A tryptophan sits on a surface loop of our target, a calcineurin-like phosphoesterase domain-containing protein from the Terrabacteria group. It belongs to a broad site that mixes oily side chains with histidines and arginines.

The target's sequence: MTQITVIQTADMHGRLNMQTADYLRQLKSEHDALLFDCGDALPHPNYLHMPGCRRAIEAMNAAGYDAMAMGNREFGWRSSTTAAKLAGLQFPVLSANLTARTSLPTPVKPWLLLQHGERVAGVFGISPDMAPIGSLVDRTSDLGFTDPICAAKQTLECLRKQCDLTIGLLHWGTAEEQENRLLPALQGLNLALMGHWHVQQGELSHVGAVTVSRVAYHGRQAAILRLQSDGRWHQELVDLP

The starting minibinder, our first working design: GDSTATVTLRIEKPSYILTLIIEMTTRGGRTTYDAVLEQIDHLDGDRRRVYTTRFDQDDDTGMPNLIRRLDRAIR

The predicted pose of the binder on its target:
């Protein structure tokens, strides 16, 4: 059985700097790993593009992320604002439940397939609804969101036909919503990498057959997740410098 | 380093102007936001603060609350 390693970060709120980025790059290289962020990596709150995001973007590029979830902080009011906030990222930002009247803003995609050694990983993202029907943003934006649970289920079904390893970067819901609504609906997902709900300490857990990984917020931890020969995942938590 | 920046959104209606002003202050690598929503009466220029708030970079509720207040003021 082919081994694979995944490294997870989440909810960094702009705290990633070049020292930590270099550490993550080294960790990725040492483990021959995929590196994902689960959203809210940018420093400023959602909706507006404000000055000062460049440092975080440069650090994320230096770390060598393969993808990230679109969290609240990655969303701009409209396609143009979202593209401006994300300008310069060298990797895709994933949201399977984001919609656009014409096309998704660069670099947003709903999902992607990643070849890693002999494995193909299907990776998708889920975002909170930042433009609820009837809201000011809904009335004035070319962007919208579909139901996160329905979008996740549909995307998972599609990806399972194309790959043997499915990974969700899930930036939605309270702890209760994640445990009782989202994750139970995603049976067949191999690995759920959680963001949005802040935990003080990372953990590996299960909801049905879904393996669930969480890391401490604000860039304090990364998780190193290894798929073992028996098909089970193991988590090592590391403090970030 | 320390820095300041200001973002302004202006919405013009027939009888009033709404201005949302957000001042970002970064000190010691930490950013705070001071937001003011002002209404300016179109006829007499009277300026009233409809809403003010302050939150920091880790507060994910401040901006959504501000946007809801803006929506209320437009309606």

That tryptophan is the target's Trp77. The binder meets the site with a sheet, a loop and a helix, and every mutation below is in the binder. All structures and binding effects here are computed, and only experiments could confirm them.

## Positions 57, 63 and 67

Binder Gln57 makes a backbone hydrogen bond to the target's Arg73, Met63 lies against its Pro45, Tyr47 and Leu48, and Ile67 against its Tyr47 and Trp77. Does phenylalanine in place of both Gln57 and Met63, with leucine in place of Ile67, raise, lower or preserve binding?

It lowers predicted binding sharply. Phe57 adds packing against the target's His13, Pro43 and Arg73, and Leu67 keeps the old partners, but Phe63 loses Tyr47 and several sheet contacts go. The rings may unseat the binder.

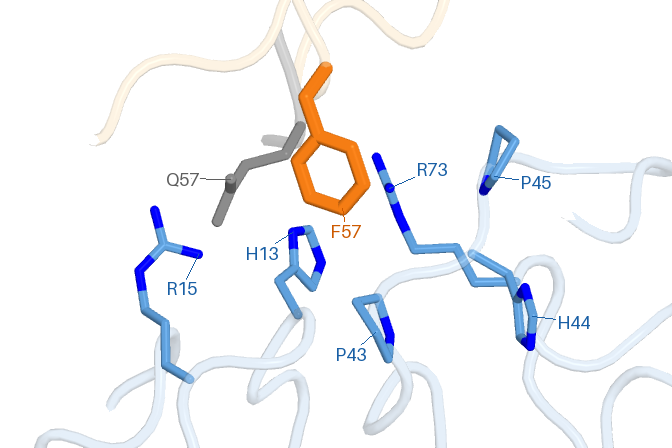
Phenylalanine in place of Gln57 near target His13, Pro43 and Arg73, with the old side chain gray, the new one orange and the target blue. In every panel, a dashed line is a polar contact in that particular model; the text goes by what most predictions agree on, which may be fewer bonds.

## Positions 71 and 75

Binder Asp71 touches the target's Leu136 and forms a salt bridge with its Arg139, while Arg75 sits near that same positive charge. How do you rate valine in place of Asp71 and histidine in place of Arg75: helpful, harmful or neutral?

Very harmful, by prediction. No reliable bound arrangement emerges. Losing the salt bridge may outweigh any relief from repulsion.

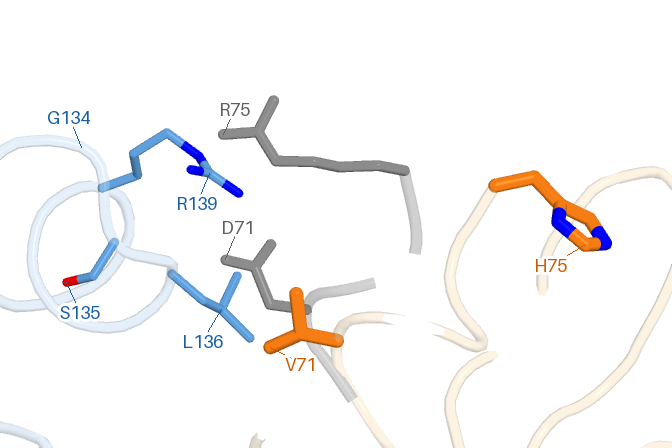
Valine and histidine in place of Asp71 and Arg75, near target Leu136 and Arg139.

## Position 22

Ile22, in the binder's second strand, rests on the target's Met50. What does alanine in place of Ile22 do to engagement?

Engagement is predicted to be much weaker. Alanine only grazes the target's Leu48 and Met50. Despite new hydrogen bonds elsewhere, binder Tyr33 and Phe55 lose their original contacts with that loop, suggesting that the sheet settles differently in this variant.

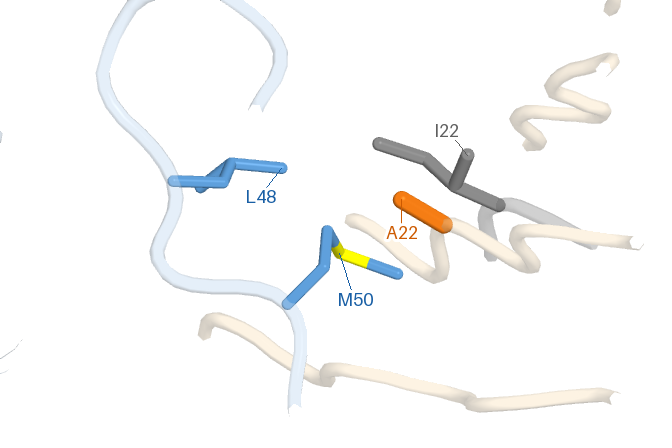
Alanine in place of Ile22, near target Leu48 and Met50.

## Position 17

Ile17, on the same strand, has no lasting contact with the target. Before we order threonine in place of Ile17, does it hurt binding?

No, it is predicted to be essentially neutral. Threonine also stays clear of the target, and its branched shape suits a strand much as isoleucine's does. We keep Ile17.

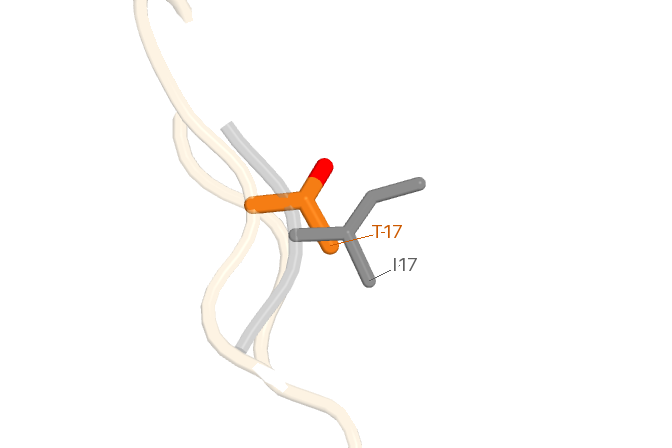
Threonine in place of Ile17, with no target residue close enough to draw.

## Position 63

Met63 reaches from the binder's helix to the target's Pro45, Tyr47 and Leu48. How does glutamine in place of Met63 affect the bound state?

The modelled bound state is greatly destabilised, and its geometry becomes uncertain. Glutamine is about as long as methionine, so the likely problem is a polar amide on an oily patch.

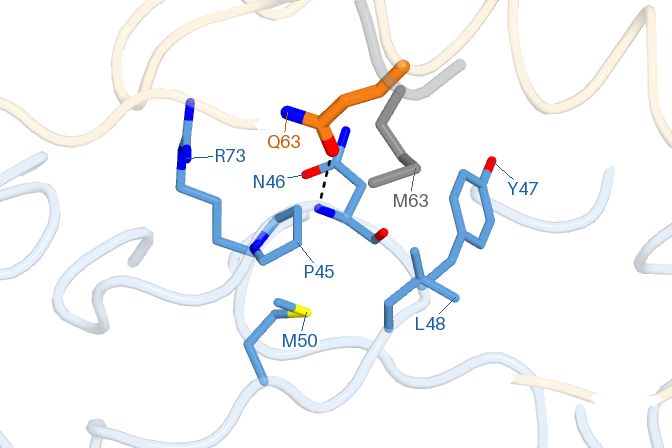
Glutamine in place of Met63, near target Pro45, Tyr47 and Leu48.

## Position 59

Asp59, in the binder's loop, only brushes the target's Arg73. Does glutamate in place of Asp59 raise, lower or preserve binding?

It lowers predicted binding greatly. Glutamate brushes Arg73 too, yet binder Ile22, Tyr33 and Phe55 lose contacts. The local contacts do not explain this, though the loop's shape may be sensitive.

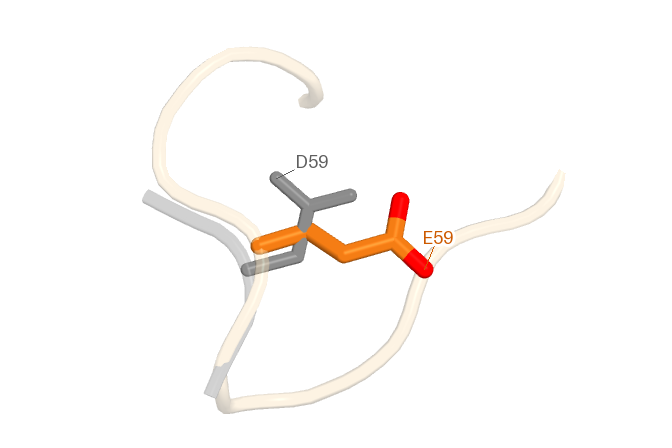
Glutamate in place of Asp59, with no target residue close enough to draw.

## Positions 63 and 70

Along the helix, Met63 covers the target's Pro45, Tyr47 and Leu48, and Leu70 meets its Leu136. Do arginine in place of Met63 and tyrosine in place of Leu70 help, hurt or do neither?

They are predicted to hurt badly, leaving no trustworthy placement. A charge on the oily patch is a plausible cause, but tyrosine's bulk could contribute.

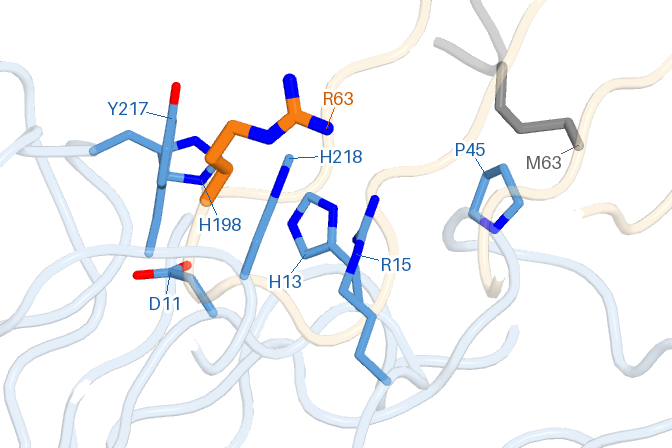
Arginine in place of Met63, with the variant laid onto the earlier design's pose, near target His13, Arg15, Pro45 and His218.

## Positions 55 and 74

Binder Phe55 lies on the target's Pro45, and Ile74 on its Leu136. What follows for engagement from tyrosine in place of Phe55 and phenylalanine in place of Ile74?

Expect far weaker engagement, with no clear docking position. Both side chains grow and may crowd their partners, though we cannot separate their effects.

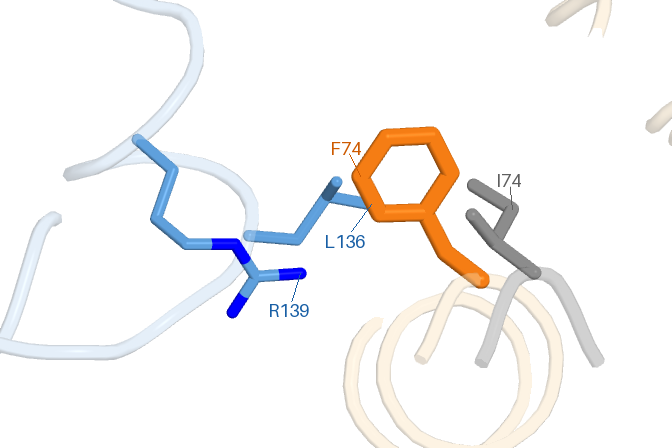
Phenylalanine in place of Ile74, near target Leu136 and Arg139.

## Positions 24, 57 and 70

Binder Met24 touches the target's His44, Met50 and Pro51, Gln57 bonds to its Arg73, and Leu70 meets its Leu136. Would binding suffer with asparagine in place of Met24, valine in place of Gln57 and isoleucine in place of Leu70?

Yes, predicted binding suffers severely. Val57 keeps the backbone bond and Ile70 keeps Leu136, but Asn24 reaches only Met50, while binder Phe55 and Ile74 lose their packing. Thinner hydrophobic coverage may be responsible.

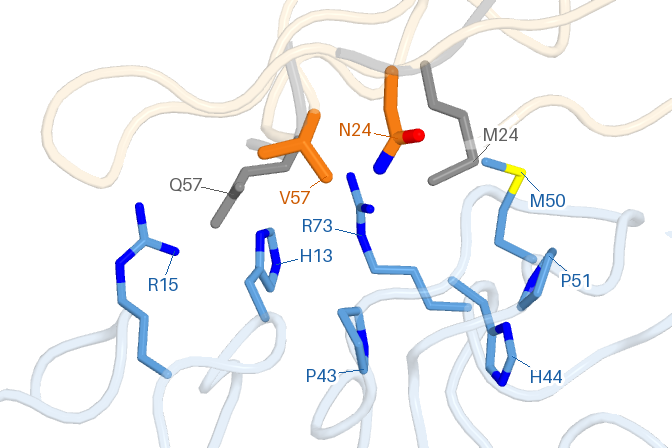
Valine and asparagine in place of Gln57 and Met24, near target His44, Met50, Pro51 and Arg73.

## Position 63 again

Met63 still sits against the target's Pro45, Tyr47 and Leu48. How would you describe the bound state with aspartate in place of Met63?

It is strongly destabilised in the prediction, with no dependable pose. Aspartate is short and costly to strip of water. Like glutamine, it suggests that this patch prefers a nonpolar partner.

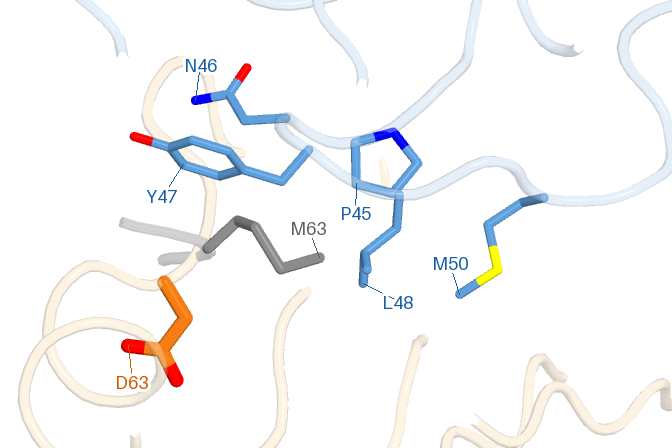
Aspartate in place of Met63, near target Pro45, Tyr47 and Leu48.

## Positions 22, 55 and 70

Binder Ile22, Phe55 and Leu70 contact the target's Met50, Pro45 and Leu136, respectively. Is binding raised, lowered or preserved by glutamine in place of Ile22, valine in place of Phe55 and arginine in place of Leu70?

Predicted binding falls steeply, and the binder cannot be placed with confidence. Making oily contacts polar while shrinking another probably removes too much packing.

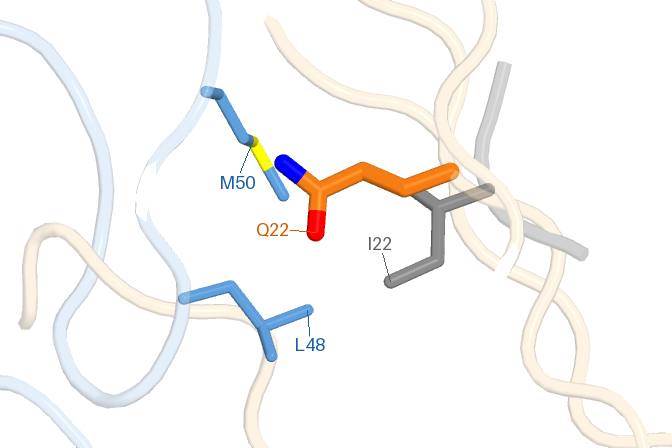
Glutamine in place of Ile22, with the variant laid onto the earlier design's pose, near target Leu48 and Met50.

## Positions 58 and 74

Binder Asp58 hydrogen-bonds to the target's His13 and His218 and pairs with its Arg15, while Ile74 touches its Leu136. How do you rate asparagine in place of Asp58 with alanine in place of Ile74?

The pair is predicted to hurt greatly, and no convincing complex forms. Asparagine cannot make the salt bridge and alanine has little reach, so either could be responsible.

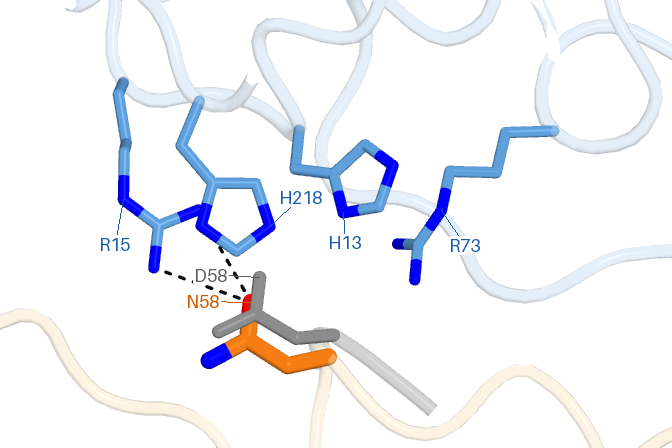
Asparagine in place of Asp58, near target His13, Arg15 and His218.

## Positions 22 and 62

Ile22 rests on the target's Met50, while Gly62, in the binder's helix, has no steady partner. What happens to engagement with alanine in place of both Ile22 and Gly62?

Engagement is predicted to be stronger, and this becomes the working design. Ala22 again just grazes the target, and Ala62 makes no steady contact. Binder Tyr33 loses its hydrogen bond and Ile74 its packing, but Ala5, Leu9 and Ile11 now reach the target's Pro51, Leu48 and Trp77, respectively.

Since Ala22 alone fared much worse, Ala62 makes the difference in this background, perhaps because alanine steadies a helix better than glycine does.

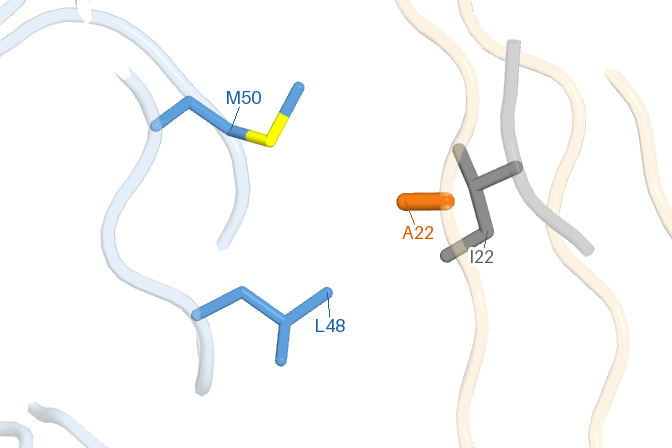
Alanine in place of Ile22, beside target Leu48 and Met50.

## Positions 37, 60 and 75

Binder Leu37 skims the target's Leu136. Asp60 pairs with its Arg73 but lies near its Asp40, and Arg75 now bonds to its Gly134 backbone, near Arg139. Before we order isoleucine in place of Leu37, asparagine in place of Asp60 and phenylalanine in place of Arg75, do they hurt?

Yes, predicted binding suffers heavily, and the pose is unresolved. Removing the like-charge pairings also sacrifices a salt bridge and a hydrogen bond, which may matter more.

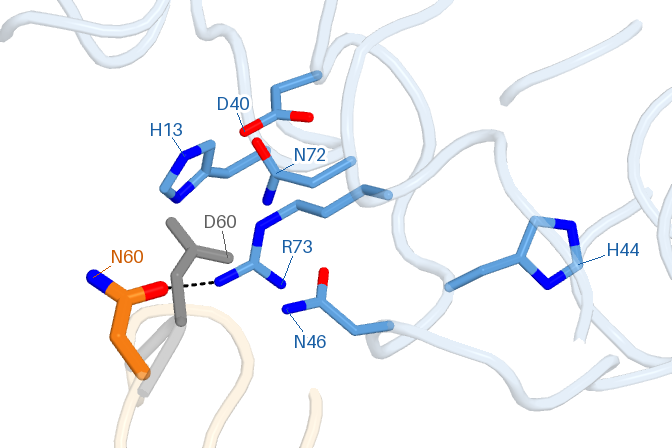
Asparagine in place of Asp60, near target Asp40, Asn46 and Arg73.

## Positions 5, 16 and 58

Binder Ala5 touches the target's Pro51, Tyr16 its Thr140, and Asp58 its His13, Arg15 and His218. What becomes of the bound state with glycine in place of Ala5, phenylalanine in place of Tyr16 and tryptophan in place of Asp58?

It is predicted to be much less stable. The binder shifts, Gly5 loses contact, and Phe16 hardly reaches Thr140. Trp58 lies against aspartate's former partners without the hydrogen bonds or salt bridge, probably a poor trade.

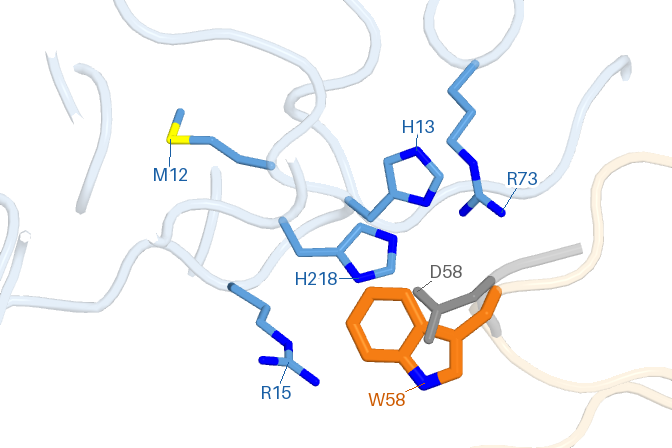
Tryptophan in place of Asp58, near target His13, Arg15 and His218.

## Positions 18, 22 and 58

Binder Leu18 lies against the target's Trp77 and Leu136, Ala22 grazes its Leu48 and Met50, and Asp58 holds its His13, Arg15 and His218. Do tryptophan in place of Leu18, isoleucine in place of Ala22 and tyrosine in place of Asp58 raise, lower or preserve binding?

They lower predicted binding by a wide margin. Ile22 gains packing on Leu48, but Trp18 finds no steady partner, and Tyr58 touches the histidines without aspartate's polar bonds. Every variant lacking Asp58 has fared poorly, though each carries other mutations.

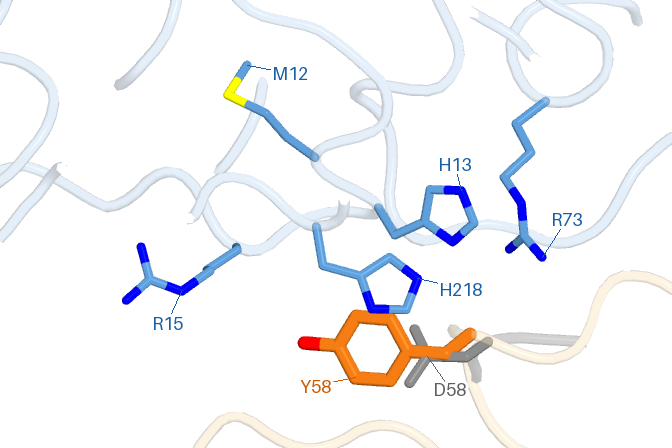
Tyrosine in place of Asp58, near target His13, Arg15 and His218.

## Position 16

Tyr16, in the binder's second strand, leans on the target's Thr140. Does glycine in place of Tyr16 help, hurt or do neither?

It is predicted to help, and we carry it forward. Gly16 makes no steady contact and binder Pro64 leaves the target's Tyr47, but binder Lys13 gains a hydrogen bond to the target's Arg139 backbone. Added flexibility may allow that approach.

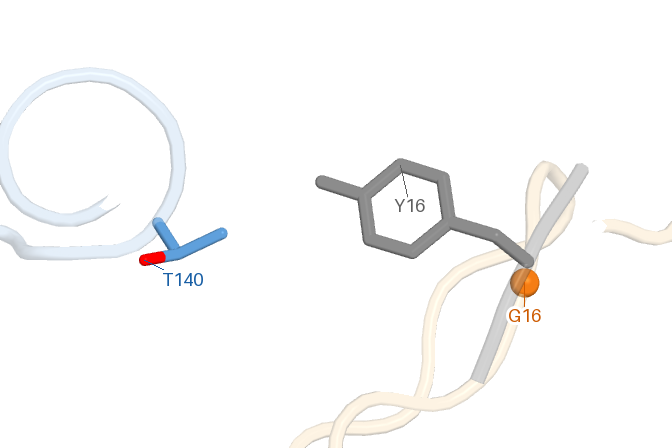
Glycine in place of Tyr16, near target Thr140.

## Positions 16, 32 and 39

Binder Gly16, Thr32 and Gln39 all lack steady target contacts. What do you predict for tyrosine in place of Gly16, isoleucine in place of Thr32 and phenylalanine in place of Gln39?

Probably stronger engagement, and this variant becomes the working design. Tyr16 regains the target's Thr140, while Ile32 and Phe39 stay off the interface. Binder Thr6, Leu9 and Leu18 gain the target's Pro51, Arg78 and Thr140, respectively, as some first-strand contacts go.

Restoring tyrosine merely undoes the previous mutation, so the advance over the earlier Tyr16 design belongs to Ile32 and Phe39 together. Both suit strands and may firm up the sheet.

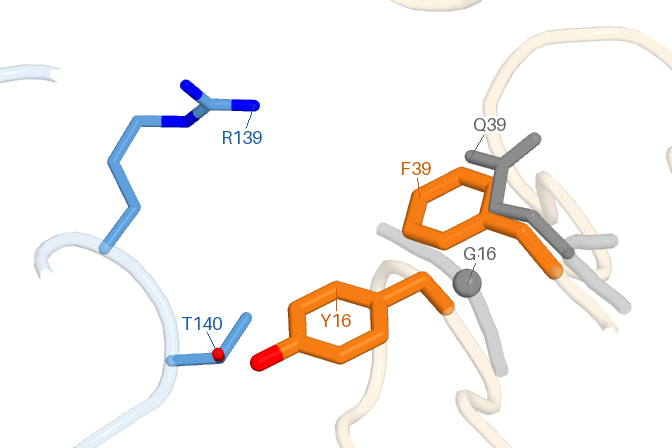
Tyrosine and phenylalanine in place of Gly16 and Gln39, with target Arg139 and Thr140.

## What the target wants

That last variant is the best overall, predicted to bind far better than the start and with a confidently modelled interface. It differs from the start by Ala22, Ile32, Ala62 and Phe39.

Its sequence: GDSTATVTLRIEKPSYILTLIAEMTTRGGRTIYDAVLEFIDHLDGDRRRVYTTRFDQDDDTAMPNLIRRLDRAIR

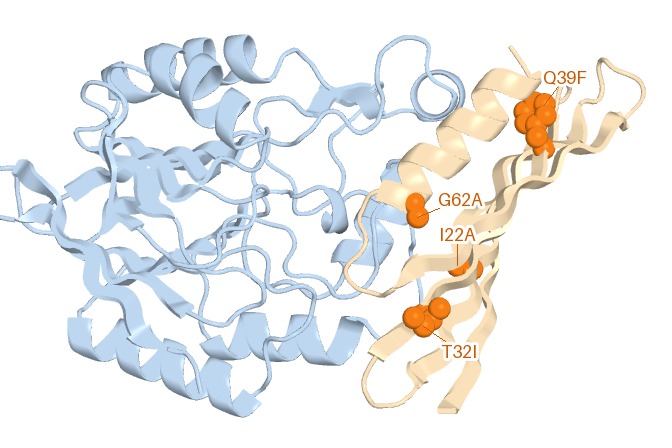
The final complex, with the target pale blue, the binder pale orange and side chains that differ from the start as orange spheres.

The predictions favor broad hydrophobic coverage. Binder Met63 lies on the target's Tyr47 and Leu48, and Met24, Tyr33 and Phe55 cover its loop from His44 to Met50. Binder Leu9, Leu18, Leu20, Leu37 and Ile67 surround the target's Trp77, while Leu70 meets its Leu136.

They also favor keeping acidic side chains opposite the target's arginines: binder Asp58 at Arg15 and the neighbouring histidines, Asp60 at Arg73, and Asp71 at Arg139. That evidence comes from combined mutations. Away from the interface, they favor alanine at helix position 62, tested alongside Ala22, and the strand-friendly pair Ile32 and Phe39.

They argue against polar or charged residues at binder position 63, lengthening Asp59 and, less certainly, aromatic rings at 58 or shrinking position 22 without a compensating mutation.